Researcher: What surface does this 88-residue minibinder cover on its target, flowering-promoting factor 1-like protein 1 from rosids?

The target sequence is: MITRILHYYGGSQQQRMRRKILLHLPTNEVVSSYGSLEKILKGLGWERYYSDADHLLQFHKRTSIDLISLPRDFSKFNSIHMYDIVVKNPNVFHVRDM

The starting binder is: MSEKEIEKIIKKLIKAKKEAEKAAEKILKGGSGGAAELIARIDDVITAATKLYTILEIFFPDEMPDQITFLQLFIPRLEYIKHLLKKQ

Co-folded model of the target and the binder:
């Protein structure tokens, strides 16, 4: 069962794949900090959302039900967070190999 | 932690998610006064998802990092949807 849970939820992916980066398409710049990401997201209409989850950096958009939730510790920012950002901002970001 | 106990939690999560989807559909079909039921069904999902998250983080932190990260995104999203529903 545990092995099947691992397999079912993506246990076959290579953990040693190259690190991913988040690219901002309009400027062709790599998003290398939360400071730059926050600036970009605010320009897209996102606002900081403050909740009881103090370990998260969160943004919401009053025009939708979408929430972006990121780990405050940037070292934990990974490709899953990047793809979530891509999906929630069509045609603005791209995830690629480093 | 037994595999059957984890399977039960996953089944509860799947069931709770389906029930929340049904409650959401009722509202979209023009049903009035369904927000309280939807909030309750979302609470059931959060309870099951939080339990699964806790078990995975304690017992399988290195084995299931993607699943843990998904739950870390999923649970706050549900809390936020509840917040929006309570403002109506």
């Amino acid at each position: 069962m545990i092995t099947r849970i691992l397999h079912y939820y993506g246990g076959s992916q290579q953990q040693r794949m190259r690190r991913k980066i988040l690219l901002h398409l309009p400027t062709n710049e790599v998003v290398s900090s939360y400071g730059s990401l926050e600036k970009i997201l605010k320009g897209l209409g996102w606002e900081r959302y403050y909740s009881d989850a103090d370990h998260l950096l969160q943004f919401h958009k009053r025009t939708s039900i979408d929430l972006i939730s990121l780990p405050r510790d940037f070292s934990k920012f990974n490709s899953i967070h990047m793809y979530d950002i891509v999906v929630k901002n069509p045609n603005v970001f791209h995830v690629r190999d480093m | 932690m037994s595999e059957k106990e984890i399977e039960k939690i996953i089944k509860k999560l799947i069931k709770a998610k389906k029930e929340a989807e049904k409650a959401a559909e009722k509202i979209l079909k023009g049903g009035s006064g369904g927000a309280a039921e939807l909030i309750a069904r979302i609470d059931d999902v959060i309870t099951a998802a939080t339990k699964l998250y806790t078990i995975l983080e304690i017992f399988f932190p290195d084995e299931m990092p993607d699943q843990i990260t998904f739950l870390q995104l999923f649970i706050p999203r549900l809390e936020y949807i509840k917040h929006l529903l309570k403002k109506q």

Modeller: The binder's third helix lies across a mixed surface, with the target's hydrophobic Leu56, Ile65, Leu67 and Ile80 among its more polar Tyr49, His60, Ser69, His81 and Asp84. All structures and outcomes here are computed, and none has been tested experimentally.

Researcher: What happens if the binder takes alanine 35 to isoleucine, phenylalanine 60 to tyrosine, proline 76 to glutamine and histidine 83 to tyrosine?

Modeller: Ala35 in helix 2 and Phe60 in a loop have no stable target contact. In helix 3, Pro76 touches target Leu56 and His83 touches target Tyr49. The combination is predicted to be deleterious and is dropped. It yields no reliable binding arrangement, and no single mutation can be blamed.

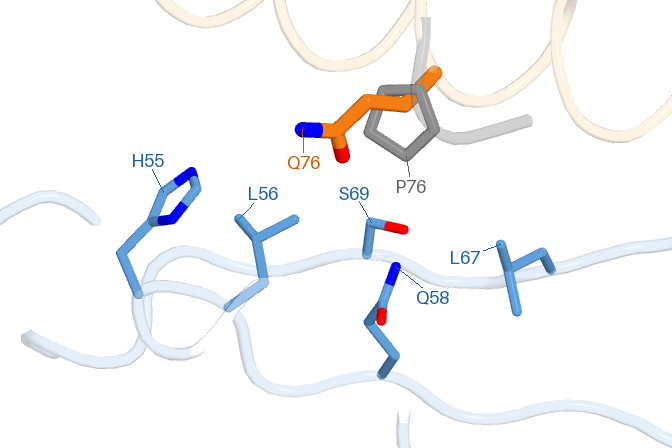
Proline 76 to glutamine near target Leu56 and Gln58, with the old side chain gray, the new one orange and target residues blue. These views use one predicted model apiece and draw its polar contacts as dashes; a bond that most other predictions lack is treated as absent in the text.

Researcher: What about tyrosine 80 to tryptophan?

Modeller: Tyr80, in helix 3, sits against target Tyr49, His60, Ile65 and Leu67, and hydrogen bonds to that histidine. The mutation is predicted to destabilize the complex, so tyrosine stays. The binder's placement becomes uncertain, perhaps because the site needs tyrosine's particular ring size and hydroxyl.

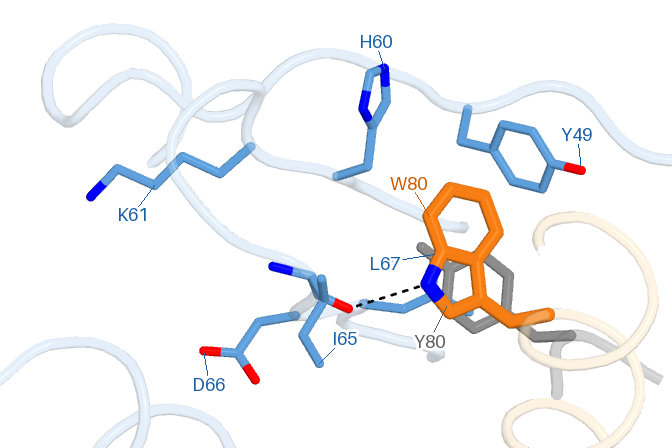
Tyrosine 80 to tryptophan among target Tyr49, His60, Ile65 and Leu67.

Researcher: And aspartate 66 to glycine?

Modeller: The binder's Asp66, in helix 3, rests on target Ile80. Glycine is expected to reduce affinity and is not kept. No dependable bound structure emerges. Removing the side chain may both cost that contact and loosen the helix.

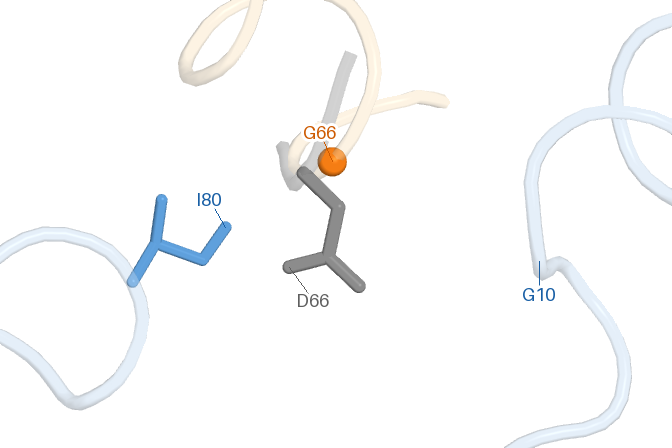
Aspartate 66 to glycine, overlaid on the earlier design's pose, near target Gly10 and Ile80.

Researcher: How about glutamate 3 to tryptophan, glutamine 67 to tyrosine, tyrosine 80 to glutamine and histidine 83 to isoleucine?

Modeller: Glu3 in helix 1 and Gln67 in helix 3 make no lasting contact, while Tyr80 occupies the site around target His60 and His83 meets target Tyr49. This design is expected to be a weaker binder, so the starting sequence stands. Its position on the target is unresolved. Losing the Tyr80 ring is a plausible cause, though the other mutations may contribute.

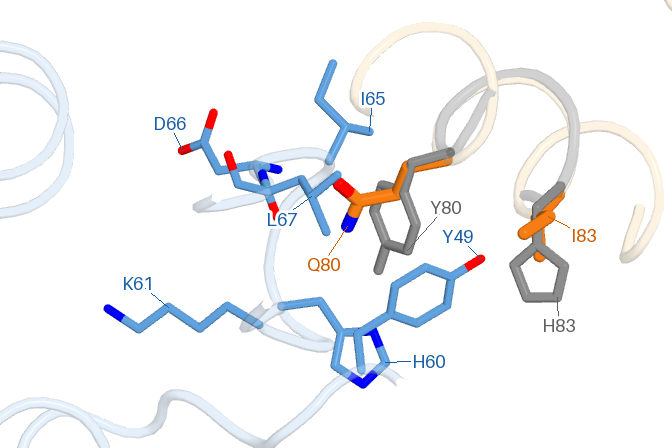
Tyrosine 80 to glutamine and histidine 83 to isoleucine, overlaid on the earlier design's pose, near target Tyr49, His60 and Ile65.

Researcher: What does proline 76 to glutamine do alone?

Modeller: Pro76 leans on target Leu56. The mutation is predicted to boost binding greatly, giving the best design so far. Gln76 keeps that contact and hydrogen bonds to target Gln58, while binder Thr69 gains a hydrogen bond to target Asn78 and contact with target His81. Proline lacks the backbone hydrogen that helices use for bonding, so removing it may let helix 3 settle better. The earlier combination evidently masked this benefit.

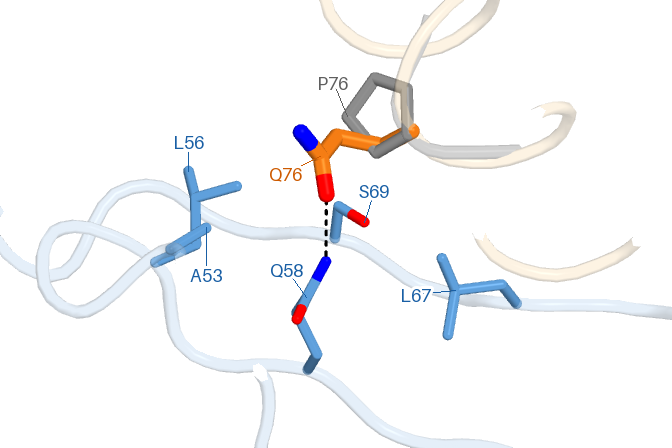
Proline 76 to glutamine beside target Leu56, Gln58 and Ser69.

Researcher: What about isoleucine 10 to threonine?

Modeller: Ile10, in helix 1, only grazes target Ile5. The mutation is predicted to be neutral and is not adopted. Thr10 has no stable contact, and there was probably little to lose.

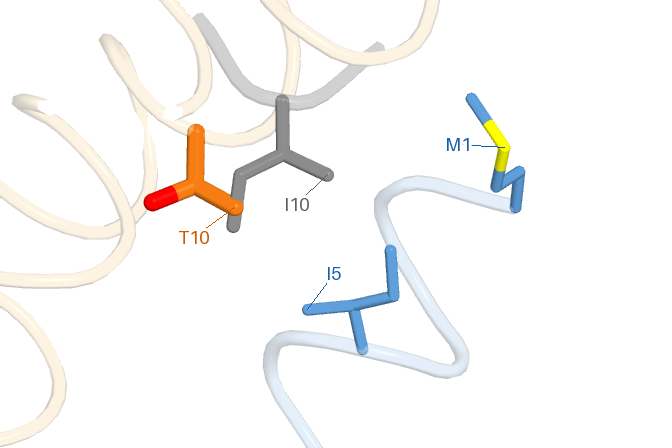
Isoleucine 10 to threonine near target Met1 and Ile5.

Researcher: And glutamate 25 to arginine?

Modeller: Glu25, also in helix 1, has no consistent partner on the target. Reversing its charge is predicted to be strongly deleterious, so glutamate stays. The binder can no longer be placed reliably, which the contacts do not explain.

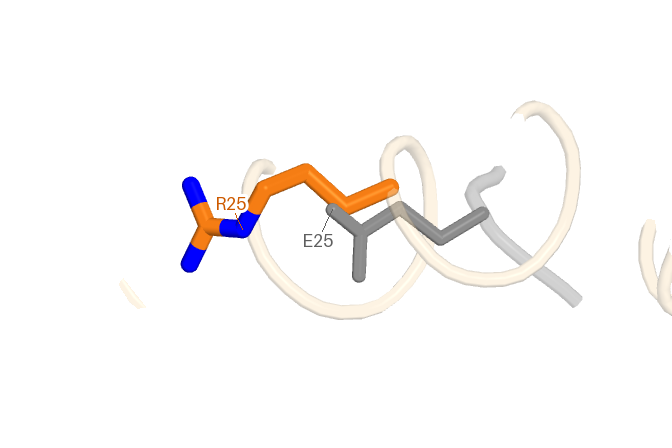
Glutamate 25 to arginine, with no target residue close enough to draw.

Researcher: What comes of lysine 51 to alanine?

Modeller: Lys51, in helix 2, makes no sustained target contact. The mutation is expected to enhance affinity greatly and joins the best design so far. Ala51 makes none either, but the binder shifts. Its Glu21, Glu25 and Ile81 now meet target Ile65, while its Met64 leaves target Leu6. The effect seems indirect, perhaps because helix-favoring alanine changes how the binder's helices sit together.

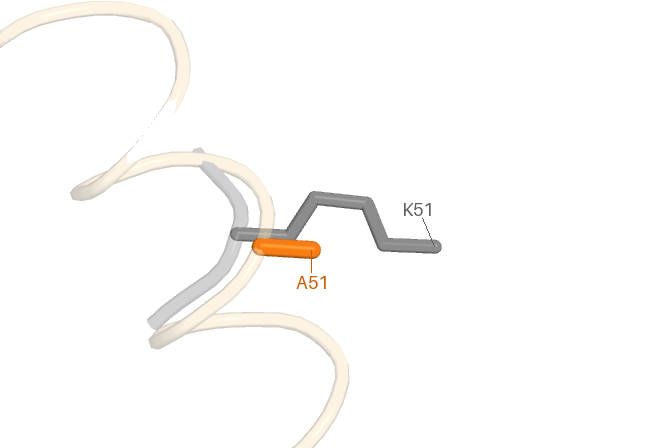
Lysine 51 to alanine, with no target residue within drawing range.

Researcher: How does threonine 69 to leucine fare?

Modeller: The binder's Thr69, in helix 3, hydrogen bonds to target Asn78 and touches target Ile80 and His81. Leucine is predicted to destabilize the complex severely and is discarded. It still touches the latter two but loses Asn78 altogether, and binder Leu73 parts from target Asp84. Leucine's longer shape may fit poorly and disturb the neighboring helical turn.

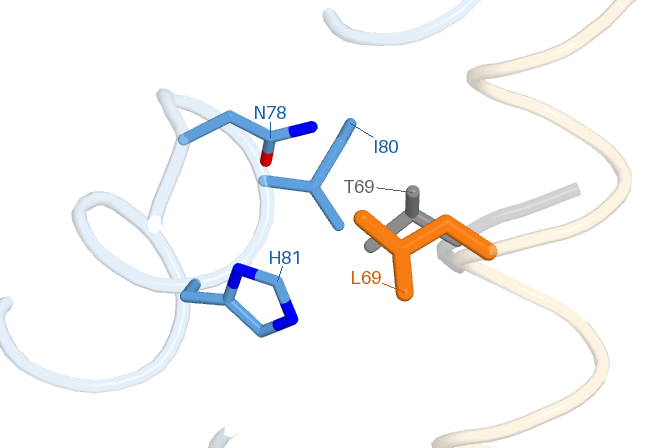
Threonine 69 to leucine beside target Asn78, Ile80 and His81.

Researcher: What about glycine 30 to tyrosine, glutamine 76 to asparagine, arginine 77 to glutamine and histidine 83 to tyrosine?

Modeller: Gly30, in helix 1, has no stable contact. Gln76 meets target Leu56 and Gln58, and His83 meets target Tyr49. Arg77, in helix 3, touches target Ile65, hydrogen bonds to its backbone and forms a salt bridge with target Asp66, but lies near the target's positive Lys88.

Together the mutations are predicted to be beneficial, and all four are carried forward. Gln77 hydrogen bonds to target Lys88 and the backbone of target Ile65 and Leu67, and rests against target Asp66. Asn76 touches target Ser69, Tyr83 stays on target Tyr49, and Tyr30 finds no partner. The binder also shifts, bringing its Glu3, Glu7 and Ile10 onto target Met1, Arg4 and Ile5, respectively. Trading charge repulsion for a hydrogen bond at position 77 may help, but no mutation can be credited individually.

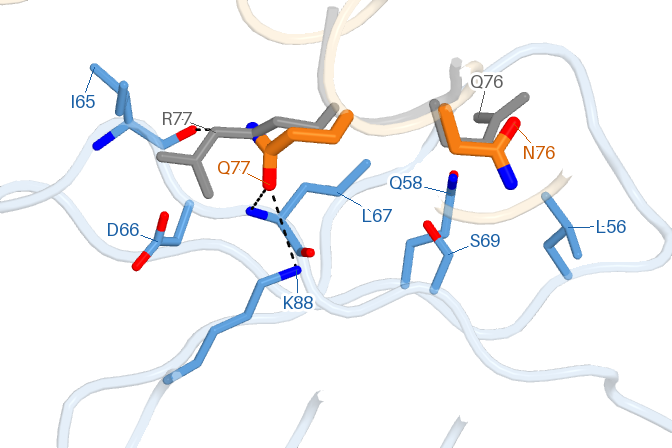
Arginine 77 to glutamine and glutamine 76 to asparagine near target Ile65, Asp66, Leu67, Ser69 and Lys88.

Researcher: And isoleucine 14 to threonine, aspartate 43 to glutamate, alanine 48 to serine and tyrosine 83 to histidine?

Modeller: Ile14, in helix 1, touches target Tyr8, and Tyr83 touches target Tyr49. Asp43 and Ala48, in helix 2, have no regular partners. The set is expected to leave affinity about the same and is not kept. Thr14 and His83 retain those contacts, and Glu43 and Ser48 add none, though binder Lys17 loses its hydrogen bond to target Tyr8. These positions seem tolerant, unless opposing effects cancel.

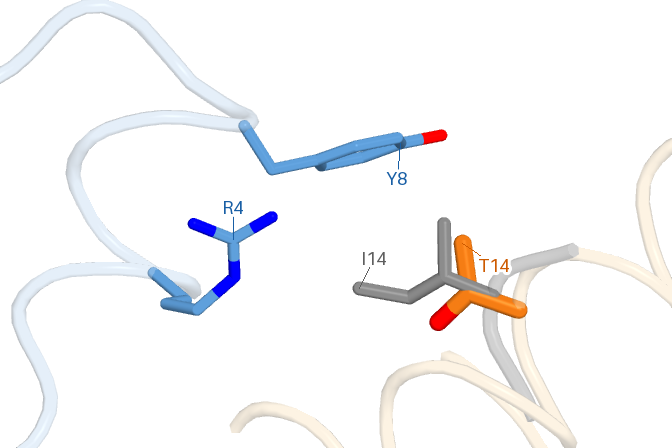
Isoleucine 14 to threonine near target Arg4 and Tyr8.

Researcher: What does threonine 69 to isoleucine do?

Modeller: Thr69 still hydrogen bonds to target Asn78 and lies against target Ile80 and His81. Isoleucine is predicted to be neutral, so threonine remains. Ile69 touches all three without the hydrogen bond. Unlike leucine, isoleucine shares threonine's branch next to the backbone, so shape may matter more than that bond, although the leucine mutation belongs to an earlier design.

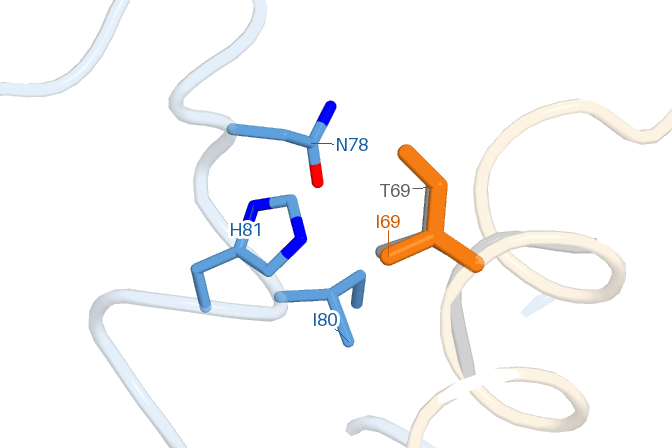
Threonine 69 to isoleucine beside target Asn78, Ile80 and His81.

Researcher: How about lysine 11 to leucine?

Modeller: Lys11, in helix 1, lies against target Arg4, putting two positive charges together. Predicted binding is essentially unchanged, and lysine stays. Leu11 only brushes that arginine, and binder Ile10 loses target Ile5. Lost packing may offset any relief from repulsion.

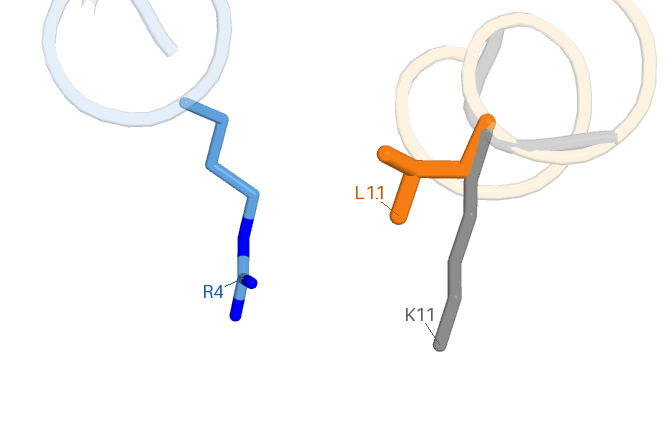
Lysine 11 to leucine beside target Arg4.

Researcher: And phenylalanine 70 to leucine?

Modeller: Phe70, in helix 3, nestles against target Ile5, Tyr8 and Tyr9. The mutation is predicted to be neutral and is not taken up. Leu70 merely skims target Ile80, and binder Glu3 and Ile10 lose target Met1 and Ile5. The contacts do not explain why these losses cost so little.

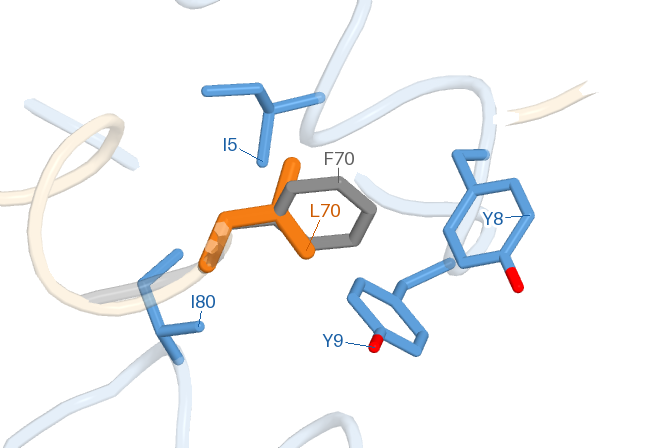
Phenylalanine 70 to leucine among target Ile5, Tyr8, Tyr9 and Ile80.

Researcher: What happens with leucine 73 to lysine?

Modeller: Leu73, in helix 3, contacts target Ser69, Ile80, His81 and Asp84. Lysine is predicted to diminish binding, so leucine is retained. Lys73 forms a salt bridge with target Asp84 but loses target Ser69, and the binder shifts, giving up helix 1 contacts with target Met1, Arg4 and Ile5. The salt bridge probably cannot repay the lost packing and the cost of partly burying a charge.

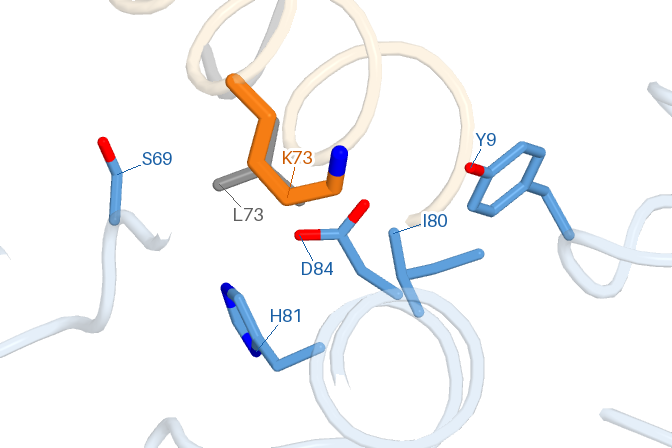
Leucine 73 to lysine near target Ser69, Ile80, His81 and Asp84.

Researcher: What about lysine 11 to aspartate?

Modeller: Lys11 still adjoins the like-charged target Arg4. This design is expected to bind about as well as the best design so far, which stays in place. Asp11 touches the arginine without forming a salt bridge. Taken with leucine at this position, that suggests charge matters little here.

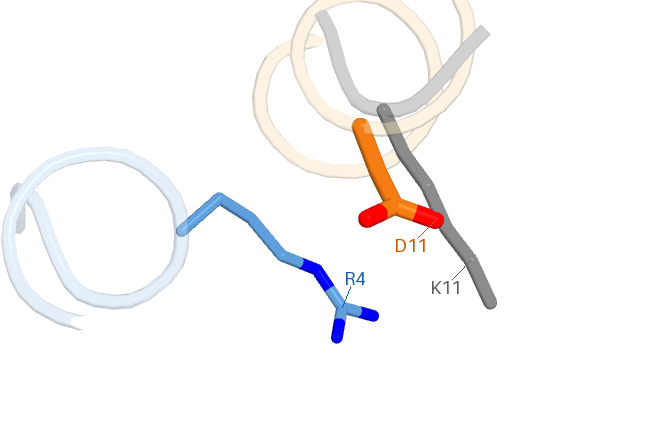
Lysine 11 to aspartate beside target Arg4.

Researcher: Which design is best overall?

Modeller: It carries glycine 30 to tyrosine, lysine 51 to alanine, proline 76 to asparagine, arginine 77 to glutamine and histidine 83 to tyrosine. Its interface is confidently modelled, and it is expected to be a far stronger binder than the starting design.

Its sequence is: MSEKEIEKIIKKLIKAKKEAEKAAEKILKYGSGGAAELIARIDDVITAATALYTILEIFFPDEMPDQITFLQLFINQLEYIKYLLKKQ

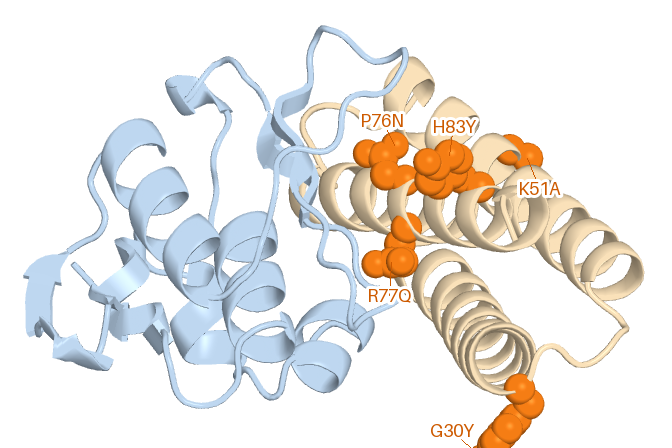
The whole final complex, with the target pale blue, the binder pale orange and side chains that differ from the start as orange spheres.

Researcher: What does this target want from a binder?

Modeller: The predictions favor an interface carried by the binder's helix 3. That means Asp66 against target Ile80, threonine or isoleucine at 69 beside target Asn78, hydrophobic Leu73 near target His81, and Tyr80 bonding to target His60. They favor a neutral amide over proline at 76. Gln77 suits the target's exposed backbone and Lys88, though its support comes from a combined design. Helix 1 adds contacts around target Arg4 and Tyr8, where substitutions appear better tolerated.

The predictions argue against binder glycine at 66, leucine at 69, lysine at 73 and tryptophan at 80. They also favor alanine over lysine at 51 and glutamate over arginine at 25, so a position without a stable target contact should not be assumed free to change.